# Refining a minibinder against Ectocarpus glutathione peroxidase

The starting design is a 63-residue, four-helix minibinder that sits around the largely hydrophobic N-terminal helix of its target, glutathione peroxidase from Ectocarpus.

Target sequence: MKITALLAFLVGLVRMYAKSLELSDFTVLDGHGNPYPLATLRHVPAVLIVNVASHCGYTDRDYRELQALRAKHDEDQLAIVAFPCNQFGAQEPGTWEEIASLADGKFGVTFPIMSKIDVNGLHSSPIFAWLKAASGNPHDIPWNFTKFLVLCGSTVKRYSHEVNPMQMDDMITNARSFCGASDDEAGGGTGEL

Starting binder sequence: MKELKKKIGKEFLKSPEYKELGPESKKVIKEMSKDLSTPEKKPDPEILQAAQNLIKKIEKENK

Computed backbone of the complex, before any changes:
Amino acid sequence: MKITALLAFLVGLVRMYAKSLELSDFTVLDGHGNPYPLATLRHVPAVLIVNVASHCGYTDRDYRELQALRAKHDEDQLAIVAFPCNQFGAQEPGTWEEIASLADGKFGVTFPIMSKIDVNGLHSSPIFAWLKAASGNPHDIPWNFTKFLVLCGSTVKRYSHEVNPMQMDDMITNARSFCGASDDEAGGGTGEL
Amino acid sequence: MKELKKKIGKEFLKSPEYKELGPESKKVIKEMSKDLSTPEKKPDPEILQAAQNLIKKIEKENK
């Protein structure tokens, strides 16, 4: 088997394995190291998870737009959970207190900012392993401000750092329409005739 | 579908490409295949992470 066939097989296996997990199966750590169970978000139709950095060229745009999304949508429609990560350009070197102080002081952020994590590599957070696999793209996160929109607890859409947070507004507004949809809906026999 | 997935997993385990993998890599693939054959069991996020690390290792070794 050629190396490309091996990788395609493993990617498919990883995606099938991830489909039995859901957001509520994960607990992460808040900035004080306390458990933050994502099961508390099981009924929120859109959960937006973003790896963030304080000193990136995208920081101003994305914190402003994430906070605009937070302000536009009720807590029962949207949750935003941010994970500081220093793996890209070393652009998140600060303590949690410094990171949170910047987010609040400069951008008025009111969504939770979690403990700093890795998103790639041997010591990466298990939730990011799931987010990558469930999205159908299990490859490394390439930069700060990669976005994962978790719809109805289990459908995961992955967006690059180049996609502005406000571009997800329509999907967030209509997120409940995904709660009845299955993975088979888009490909399920519509092209078979 | 579960029977087909189980059959495909068994054929992969016999392949030369699987046999060339190290023992830790084989263990990860075997654990995923076992869990997929057990519909009541939730997948283990640590096994998922190890599988993604395996993908990255294979990609790096073939640059």
């Amino acid at each position: 088997m050629k190396i490309t066939a091996l990788l395609a097989f493993l990617v498919g296996l990883v995606r099938m394995y991830a489909k039995s997990l859901e957001l509520s199966d994960f607990t992460v750590l808040d900035g004080h190291g306390n458990p933050y169970p994502l099961a508390t978000l099981r009924h929120v139709p859109a959960v937006l998870i973003v790896n963030v950095a304080s000193h990136c060229g995208y920081t101003d745009r994305d914190y402003r737009e994430l906070q605009a999304l937070r302000a536009k949508h009720d807590e029962d429609q949207l949750a935003i959970v941010a994970f500081p990560c220093n793996q890209f350009g070393a652009q998140e070197p600060g303590t949690w207190e410094e990171i949170a102080s910047l987010a609040d002081g400069k951008f008025g952020v009111t969504f939770p900012i979690m403990s700093k994590i890795d998103v790639n590599g041997l010591h990466s957070s298990p939730i990011f392993a799931w987010l990558k696999a469930a999205s159908g793209n299990p490859h490394d996160i390439p930069w700060n401000f990669t976005k994962f929109l978790v719809l109805c607890g289990s459908t995961v859409k992955r967006y690059s750092h180049e996609v502005n947070p406000m571009q997800m507004d329509d999907m967030i507004t209509n997120a409940r329409s995904f709660c009845g949809a299955s993975d088979d809906e888009a490909g399920g026999g519509t092209g078979e005739l | 579908m579960k029977e087909l997935k189980k059959k495909i997993g068994k054929e992969f385990l016999k392949s030369p490409e699987y046999k060339e993998l190290g023992p830790e890599s084989k263990k990860v693939i075997k654990e995923m295949s076992k869990d997929l054959s057990t519909p009541e069991k939730k997948p283990d996020p640590e096994i998922l992470q190890a599988a993604q690390n395996l993908i990255k290792k294979i990609e790096k070794e073939n640059k």

The binder's first three helices meet the target from Met1 to Tyr17, and the following loop reaches target Ser20, Leu21, Glu22 and Asp25. Helix 4 lies against both the N-terminal helix and a second target patch, running from Leu122 to Asp140.

All structures and binding effects described here come from prediction, not from laboratory measurement. Each step is compared with the parent sequence, meaning the best design up to that point.

## Helix 3 and its neighbors

Step 1 makes the replacements M32I + I58K, and predicted affinity falls. Binder Met32, on helix 3, lies against target Leu13, Val14 and Tyr17, whereas the shorter, branched isoleucine misses Val14. On helix 4, lysine at position 58 keeps target Ile3 and Leu6 but loses Leu7, and it brings a charge to a nonpolar surface. Either replacement could be responsible, and neither is kept.

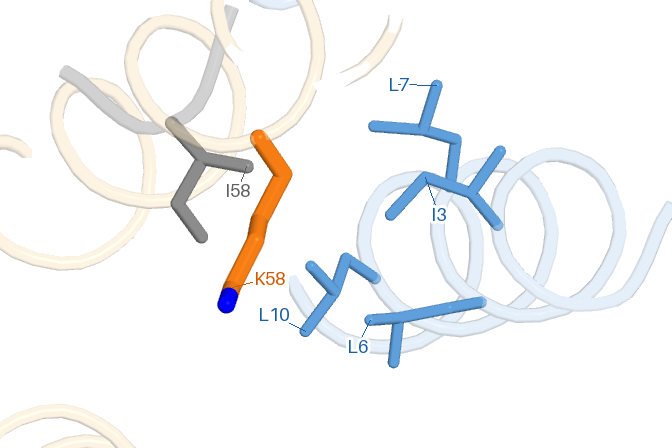
I58K beside target Ile3, Leu6, Leu7 and Leu10, with the old side chain in gray, the new one in orange and target residues in blue. In every panel, a dashed line is a polar contact in that particular model; the text goes by what most predictions agree on, which may be fewer bonds.

In step 2, M32F + Q49K is computed to be strongly unfavorable. Phenylalanine touches the same target residues as methionine, although nearby binder Leu36 loses target Leu13. On helix 4, Lys49 preserves glutamine's hydrogen bonds to the backbone of target Leu122 and Ser124. The contacts do not explain so large a loss. A rigid ring may fit poorly at position 32, but its effect cannot be separated from the lysine's. The parent sequence stays.

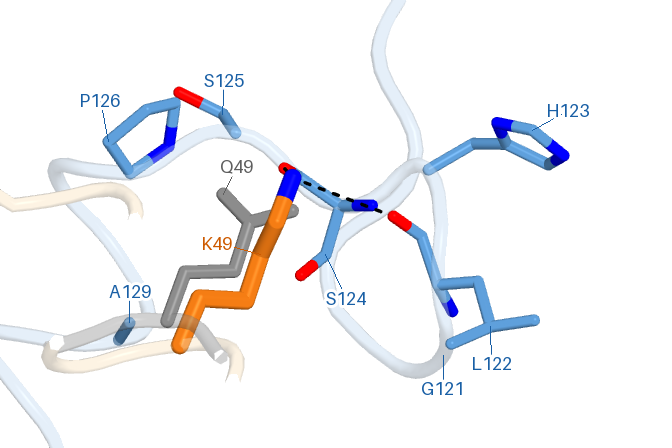
Q49K with target Gly121 through Pro126 and Ala129.

Step 3, L36Q + P43Q, is predicted to destabilize the complex severely. Binder Leu36 covers target Leu13, Met16 and Tyr17; glutamine retains only Tyr17 of these and adds a hydrogen bond to Ser20. In the binder's loop, Gln43 keeps target Leu21 but gives up proline's contacts with Tyr17 and Ser20. Binder Asp35 also loses its hydrogen bond to target Tyr17. The new polar bond probably cannot repay the lost packing, and the pair is discarded.

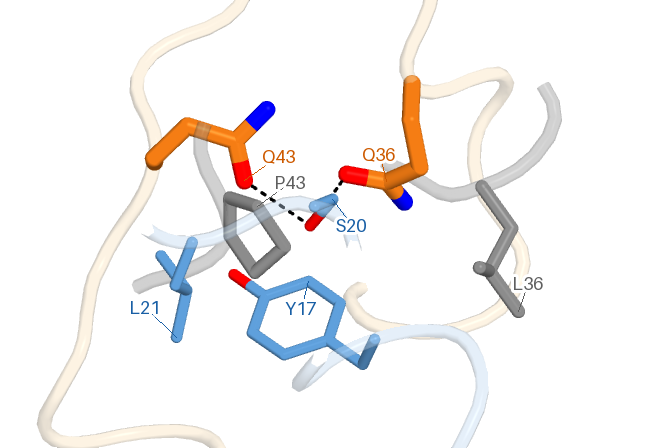
L36Q + P43Q near target Tyr17, Ser20 and Leu21, with the old binder overlaid on the new pose.

With E17Y + L36V in step 4, predicted affinity falls. Binder Glu17, on helix 2, hydrogen-bonds to the backbone of target Met1, and tyrosine trades that bond for contact with target Lys2 and Leu6. Valine at position 36 is still hydrophobic but no longer reaches target Met16. Both losses are plausible costs, and the parent sequence is retained.

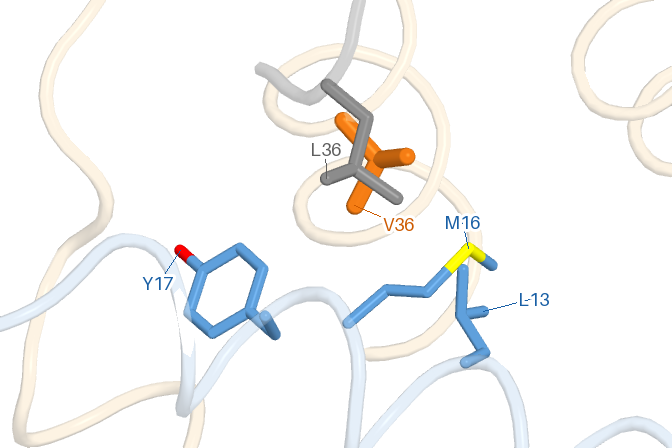
L36V with target Leu13, Met16 and Tyr17.

Step 5, I29V, leaves predicted affinity essentially unchanged. This helix 3 side chain loses a methyl group and shifts its contact from target Leu10 to Leu13. Elsewhere, binder Leu36 loses target Leu13, while binder Lys5 gains a hydrogen bond to target Ser20. The site seems to accept either aliphatic residue, but with no advantage the valine is not adopted.

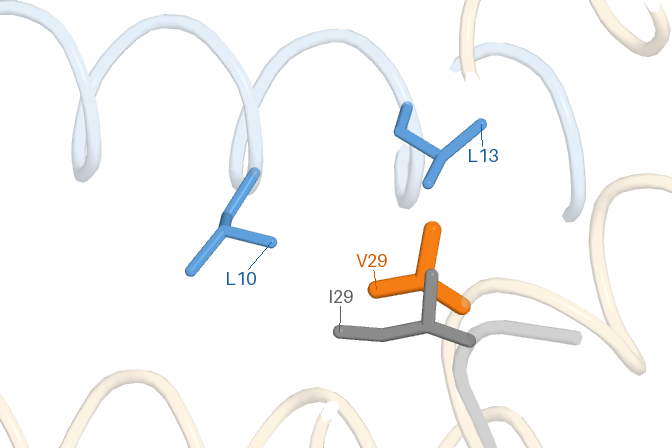
I29V with target Leu10 and Leu13.

## Helix 1, helix 4 and the loop

The K5Y replacement of step 6 is computed to be neutral. On helix 1, Lys5 touches only target Met16, while tyrosine also spreads across Phe9, Gly12 and Leu13. The wider footprint brings no predicted gain, which shows that added contacts need not mean added stability. Lysine remains in the parent sequence.

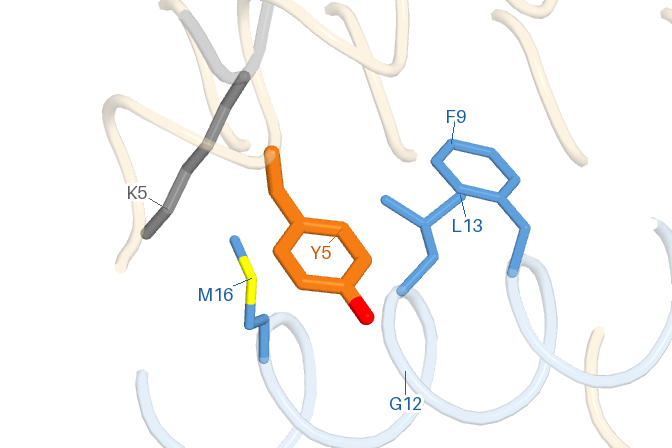
K5Y with target Phe9, Gly12, Leu13 and Met16.

Step 7 introduces L48Y, and predicted affinity falls sharply. Binder Leu48, on helix 4, sits where the two target surfaces meet, among Tyr17, Ala18, Ala129, Trp130 and Ala133. Tyrosine loses Ala133, gains Val14 and Leu21, and hydrogen-bonds to the Ala129 backbone. Next door, binder Gln49 loses its bonds to target Leu122 and Ser124 and its contact with Ala129. The ring is probably too large for this recess and disturbs the seating of the helix, so leucine stays.

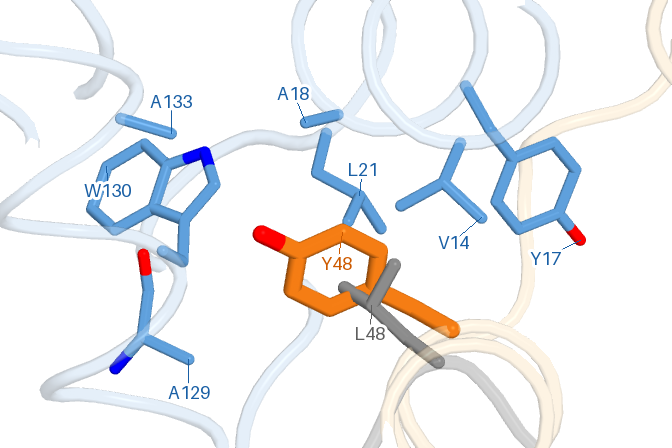
L48Y among target Val14, Tyr17, Ala18, Leu21, Ala129, Trp130 and Ala133.

In step 8, P43A + Q52M is predicted to stabilize the complex. Binder Ala43 keeps contact with target Tyr17 and Leu21 and forms a backbone hydrogen bond to Ser20, perhaps because alanine has the amide hydrogen that proline lacks. On helix 4, Met52 gives up glutamine's hydrogen bond to the target Ala129 backbone. It still touches Ala129 and Pro138, however, and extends to Val14, Lys132 and Ala133, a mostly nonpolar surface suited to methionine. Binder Gln49 again loses its bonds to the target backbone, so that loss alone is unlikely to explain step 7. The gain cannot be assigned to one replacement, and both enter the parent sequence.

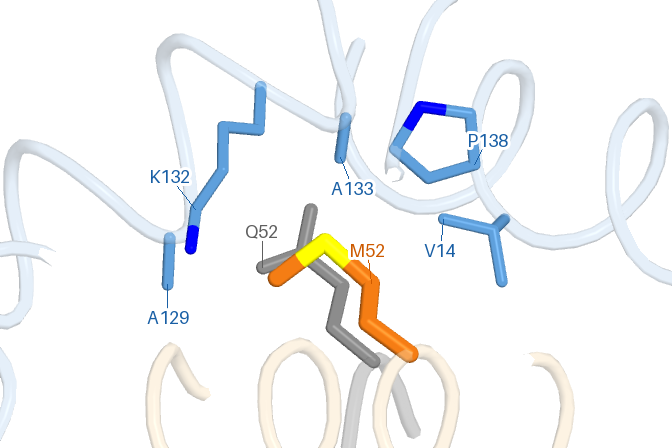
Q52M with target Val14, Ala129, Lys132, Ala133 and Pro138.

Step 9, P45F, is computed to be highly unfavorable. In the parent sequence, Pro45 begins helix 4 and rests against target Pro126. The variant cannot be placed reliably on the target, so its contacts cannot be interpreted. Proline is compact and suits the first turn of a helix, and losing either property could matter. It is retained.

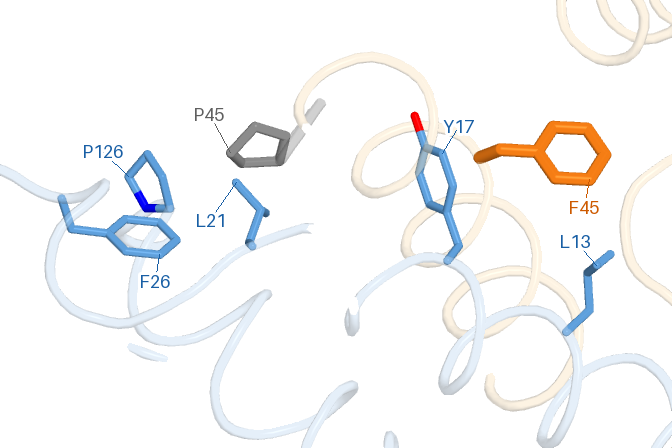
P45F overlaid on the earlier design's pose, with target Leu13, Tyr17, Leu21, Phe26 and Pro126.

With G9M in step 10, predicted affinity rises. Binder Gly9, in helix 1, makes no consistent contact with the target, whereas methionine reaches target Phe9 and Leu13. This lone replacement probably helps by covering hydrophobic surface that glycine cannot reach, and methionine's greater helix propensity may contribute. Met9 joins Ala43 and Met52 in the parent sequence.

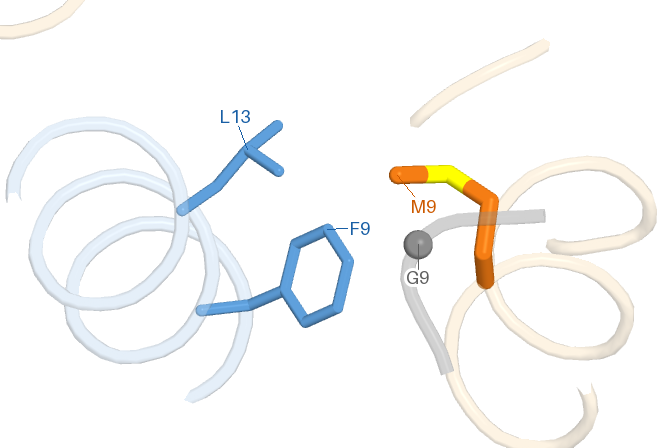
G9M with target Phe9 and Leu13.

## The middle of the target's N-terminal helix

Step 11 combines M32L + E59K and is predicted to destabilize the complex. Binder Leu32 keeps target Leu13 and Tyr17 but loses Val14, which binder Met52 and Ile55 now touch. Near the end of helix 4, Lys59 stays against target Leu7 but lacks glutamate's hydrogen bond to target His139. Each replacement removes an interaction, and neither is carried forward.

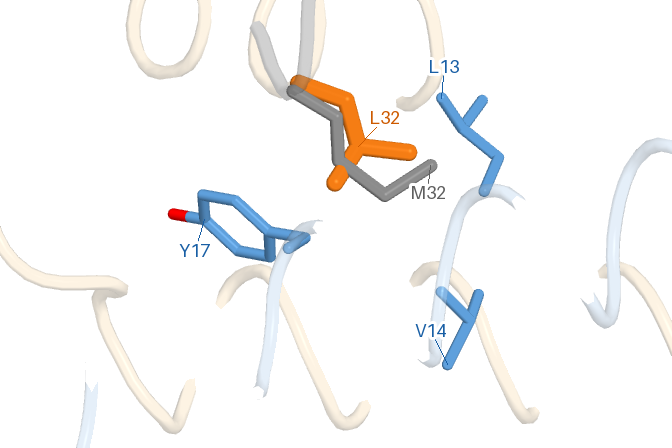
M32L, from M32L + E59K, with target Leu13, Val14 and Tyr17.

In step 12, E17I + M32L is computed to be unfavorable. Binder Ile17 retains target Leu6, which Glu17 also touches in this parent sequence, but loses both the contact and the hydrogen bond with target Met1. Here Leu32 keeps all of methionine's partners. The lost bond is the more visible cost, although leucine may also fit less well. The pair is dropped.

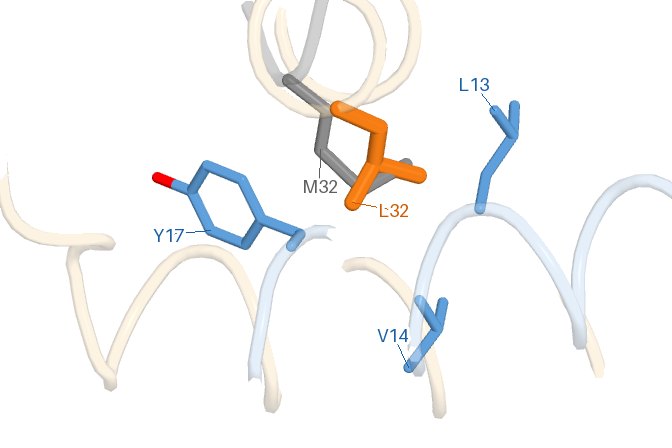
M32L, from E17I + M32L, with target Leu13, Val14 and Tyr17.

Step 13 makes M32L alone, and predicted affinity falls. Leucine now touches target Tyr17 but neither Leu13 nor Val14, and binder Leu36 loses target Met16. The replacement therefore has a predicted cost of its own and may account for part of the previous two results. Because leucine's contacts vary between these steps, no single lost contact explains them all. More likely, flexible, unbranched methionine follows this surface better than a branched chain or a ring does. Met32 stays.

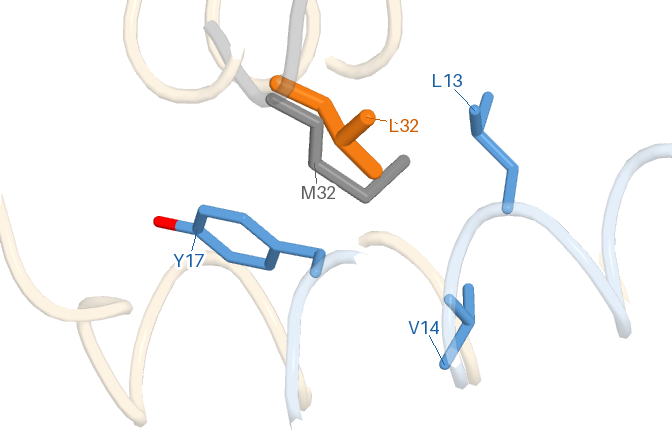
M32L alone, with target Leu13, Val14 and Tyr17.

## The two ends of the target's N-terminal helix

The F12L + A43S pair of step 14 is computed to be unfavorable. On helix 1, Leu12 meets target Met1, Leu6 and Phe9, just as phenylalanine does. Binder Ser43 keeps alanine's interactions and adds hydrogen bonds to target Ser20 and the Tyr17 backbone. These local contacts do not explain the result. Binder Glu17 and Ile58 both lose target Leu6, which may indicate looser packing around the smaller Leu12. Neither replacement is kept.

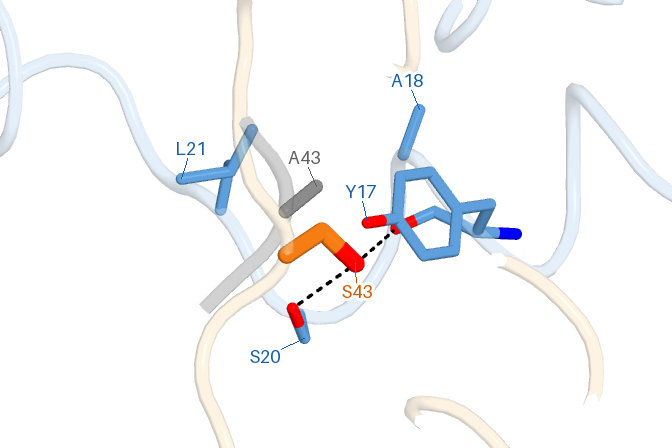
A43S with target Tyr17, Ala18, Ser20 and Leu21.

Step 15 makes F12E + A51K, and predicted affinity falls steeply. Binder Glu12 holds on to target Phe9 but loses Met1 and Leu6. On helix 4, Ala51 only grazes target Val14, while lysine extends to Tyr17. Neighboring contacts rearrange, with binder Ile29 moving from target Leu10 to Leu6. Both replacements put charges against largely nonpolar surface, where shedding water is probably costly. The parent sequence is unchanged.

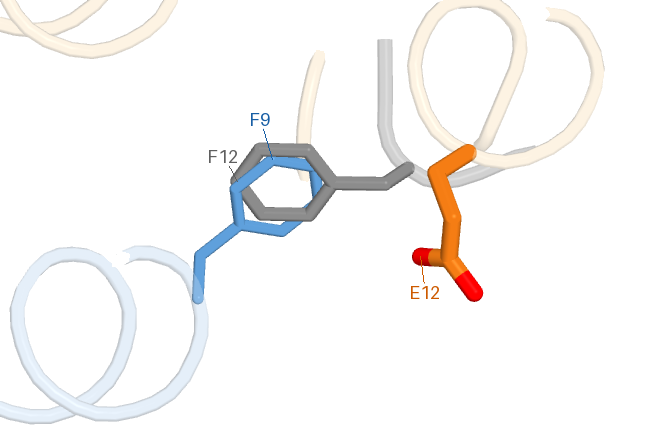
F12E beside target Phe9, with the old binder overlaid on the new pose.

In step 16, E17P + L36F is predicted to destabilize the complex greatly. Binder Pro17 still touches target Met1 and Leu6, but it cannot make glutamate's hydrogen bond and may constrain helix 2. Binder Phe36 keeps target Met16 and gains Leu13 but loses Tyr17, suggesting that the ring sits differently from leucine. The two effects are not separated, and both replacements are discarded.

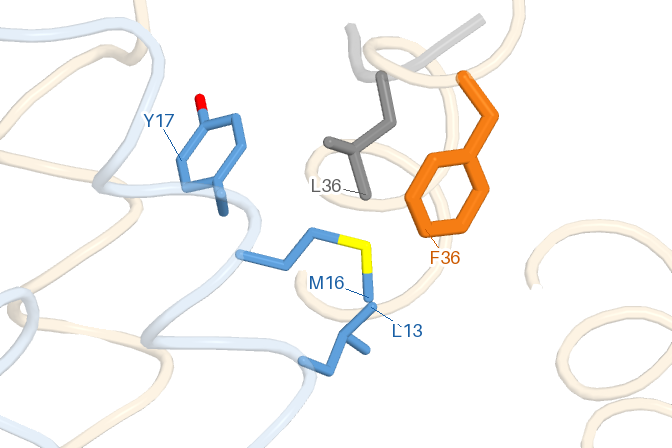
L36F with target Leu13, Met16 and Tyr17.

## The whole interface

The best design comes from step 10 and carries G9M + P43A + Q52M. Its predicted affinity is far higher than that of the starting design, and its interface is modelled with confidence.

Final binder sequence: MKELKKKIMKEFLKSPEYKELGPESKKVIKEMSKDLSTPEKKADPEILQAAMNLIKKIEKENK

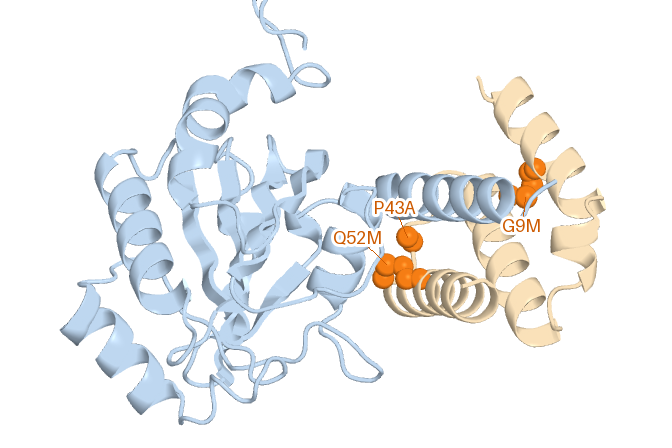
The final complex, with the target in pale blue, the binder in pale orange and the side chains changed by G9M + P43A + Q52M as orange spheres.

The predictions favor a binder that surrounds the target's N-terminal helix with closely fitted hydrophobic side chains. Binder Met9 and Phe12 cover the face bearing target Phe9, binder Met32 and Leu36 cover the stretch from target Leu13 to Tyr17, and binder Leu54, Ile55 and Ile58 line the side bearing target Leu7 and Leu10. Single replacements support methionine at positions 9 and 32, proline at 45 and leucine at 48. Alanine at 43 and methionine at 52 are favored as a pair, while positions 5 and 29 tolerate the alternatives tried.

Around this core, the favored design keeps hydrogen bonds from binder Glu17 to target Met1, from Asp35 and the Asp44 backbone to target Tyr17, and from Glu59 to target His139. Binder Lys42 and Lys56 form salt bridges with target Asp25 and Asp140, respectively. None of these binder residues is tested alone.

The predictions most clearly disfavor aromatic bulk at binder positions 45 and 48, and leucine at 32. Paired replacements also argue, less directly, against charges at 12, 51 and 58 and against replacing Glu17 or Leu36. Overall, they favor covering open hydrophobic surface over adding hydrogen bonds at the expense of existing packing.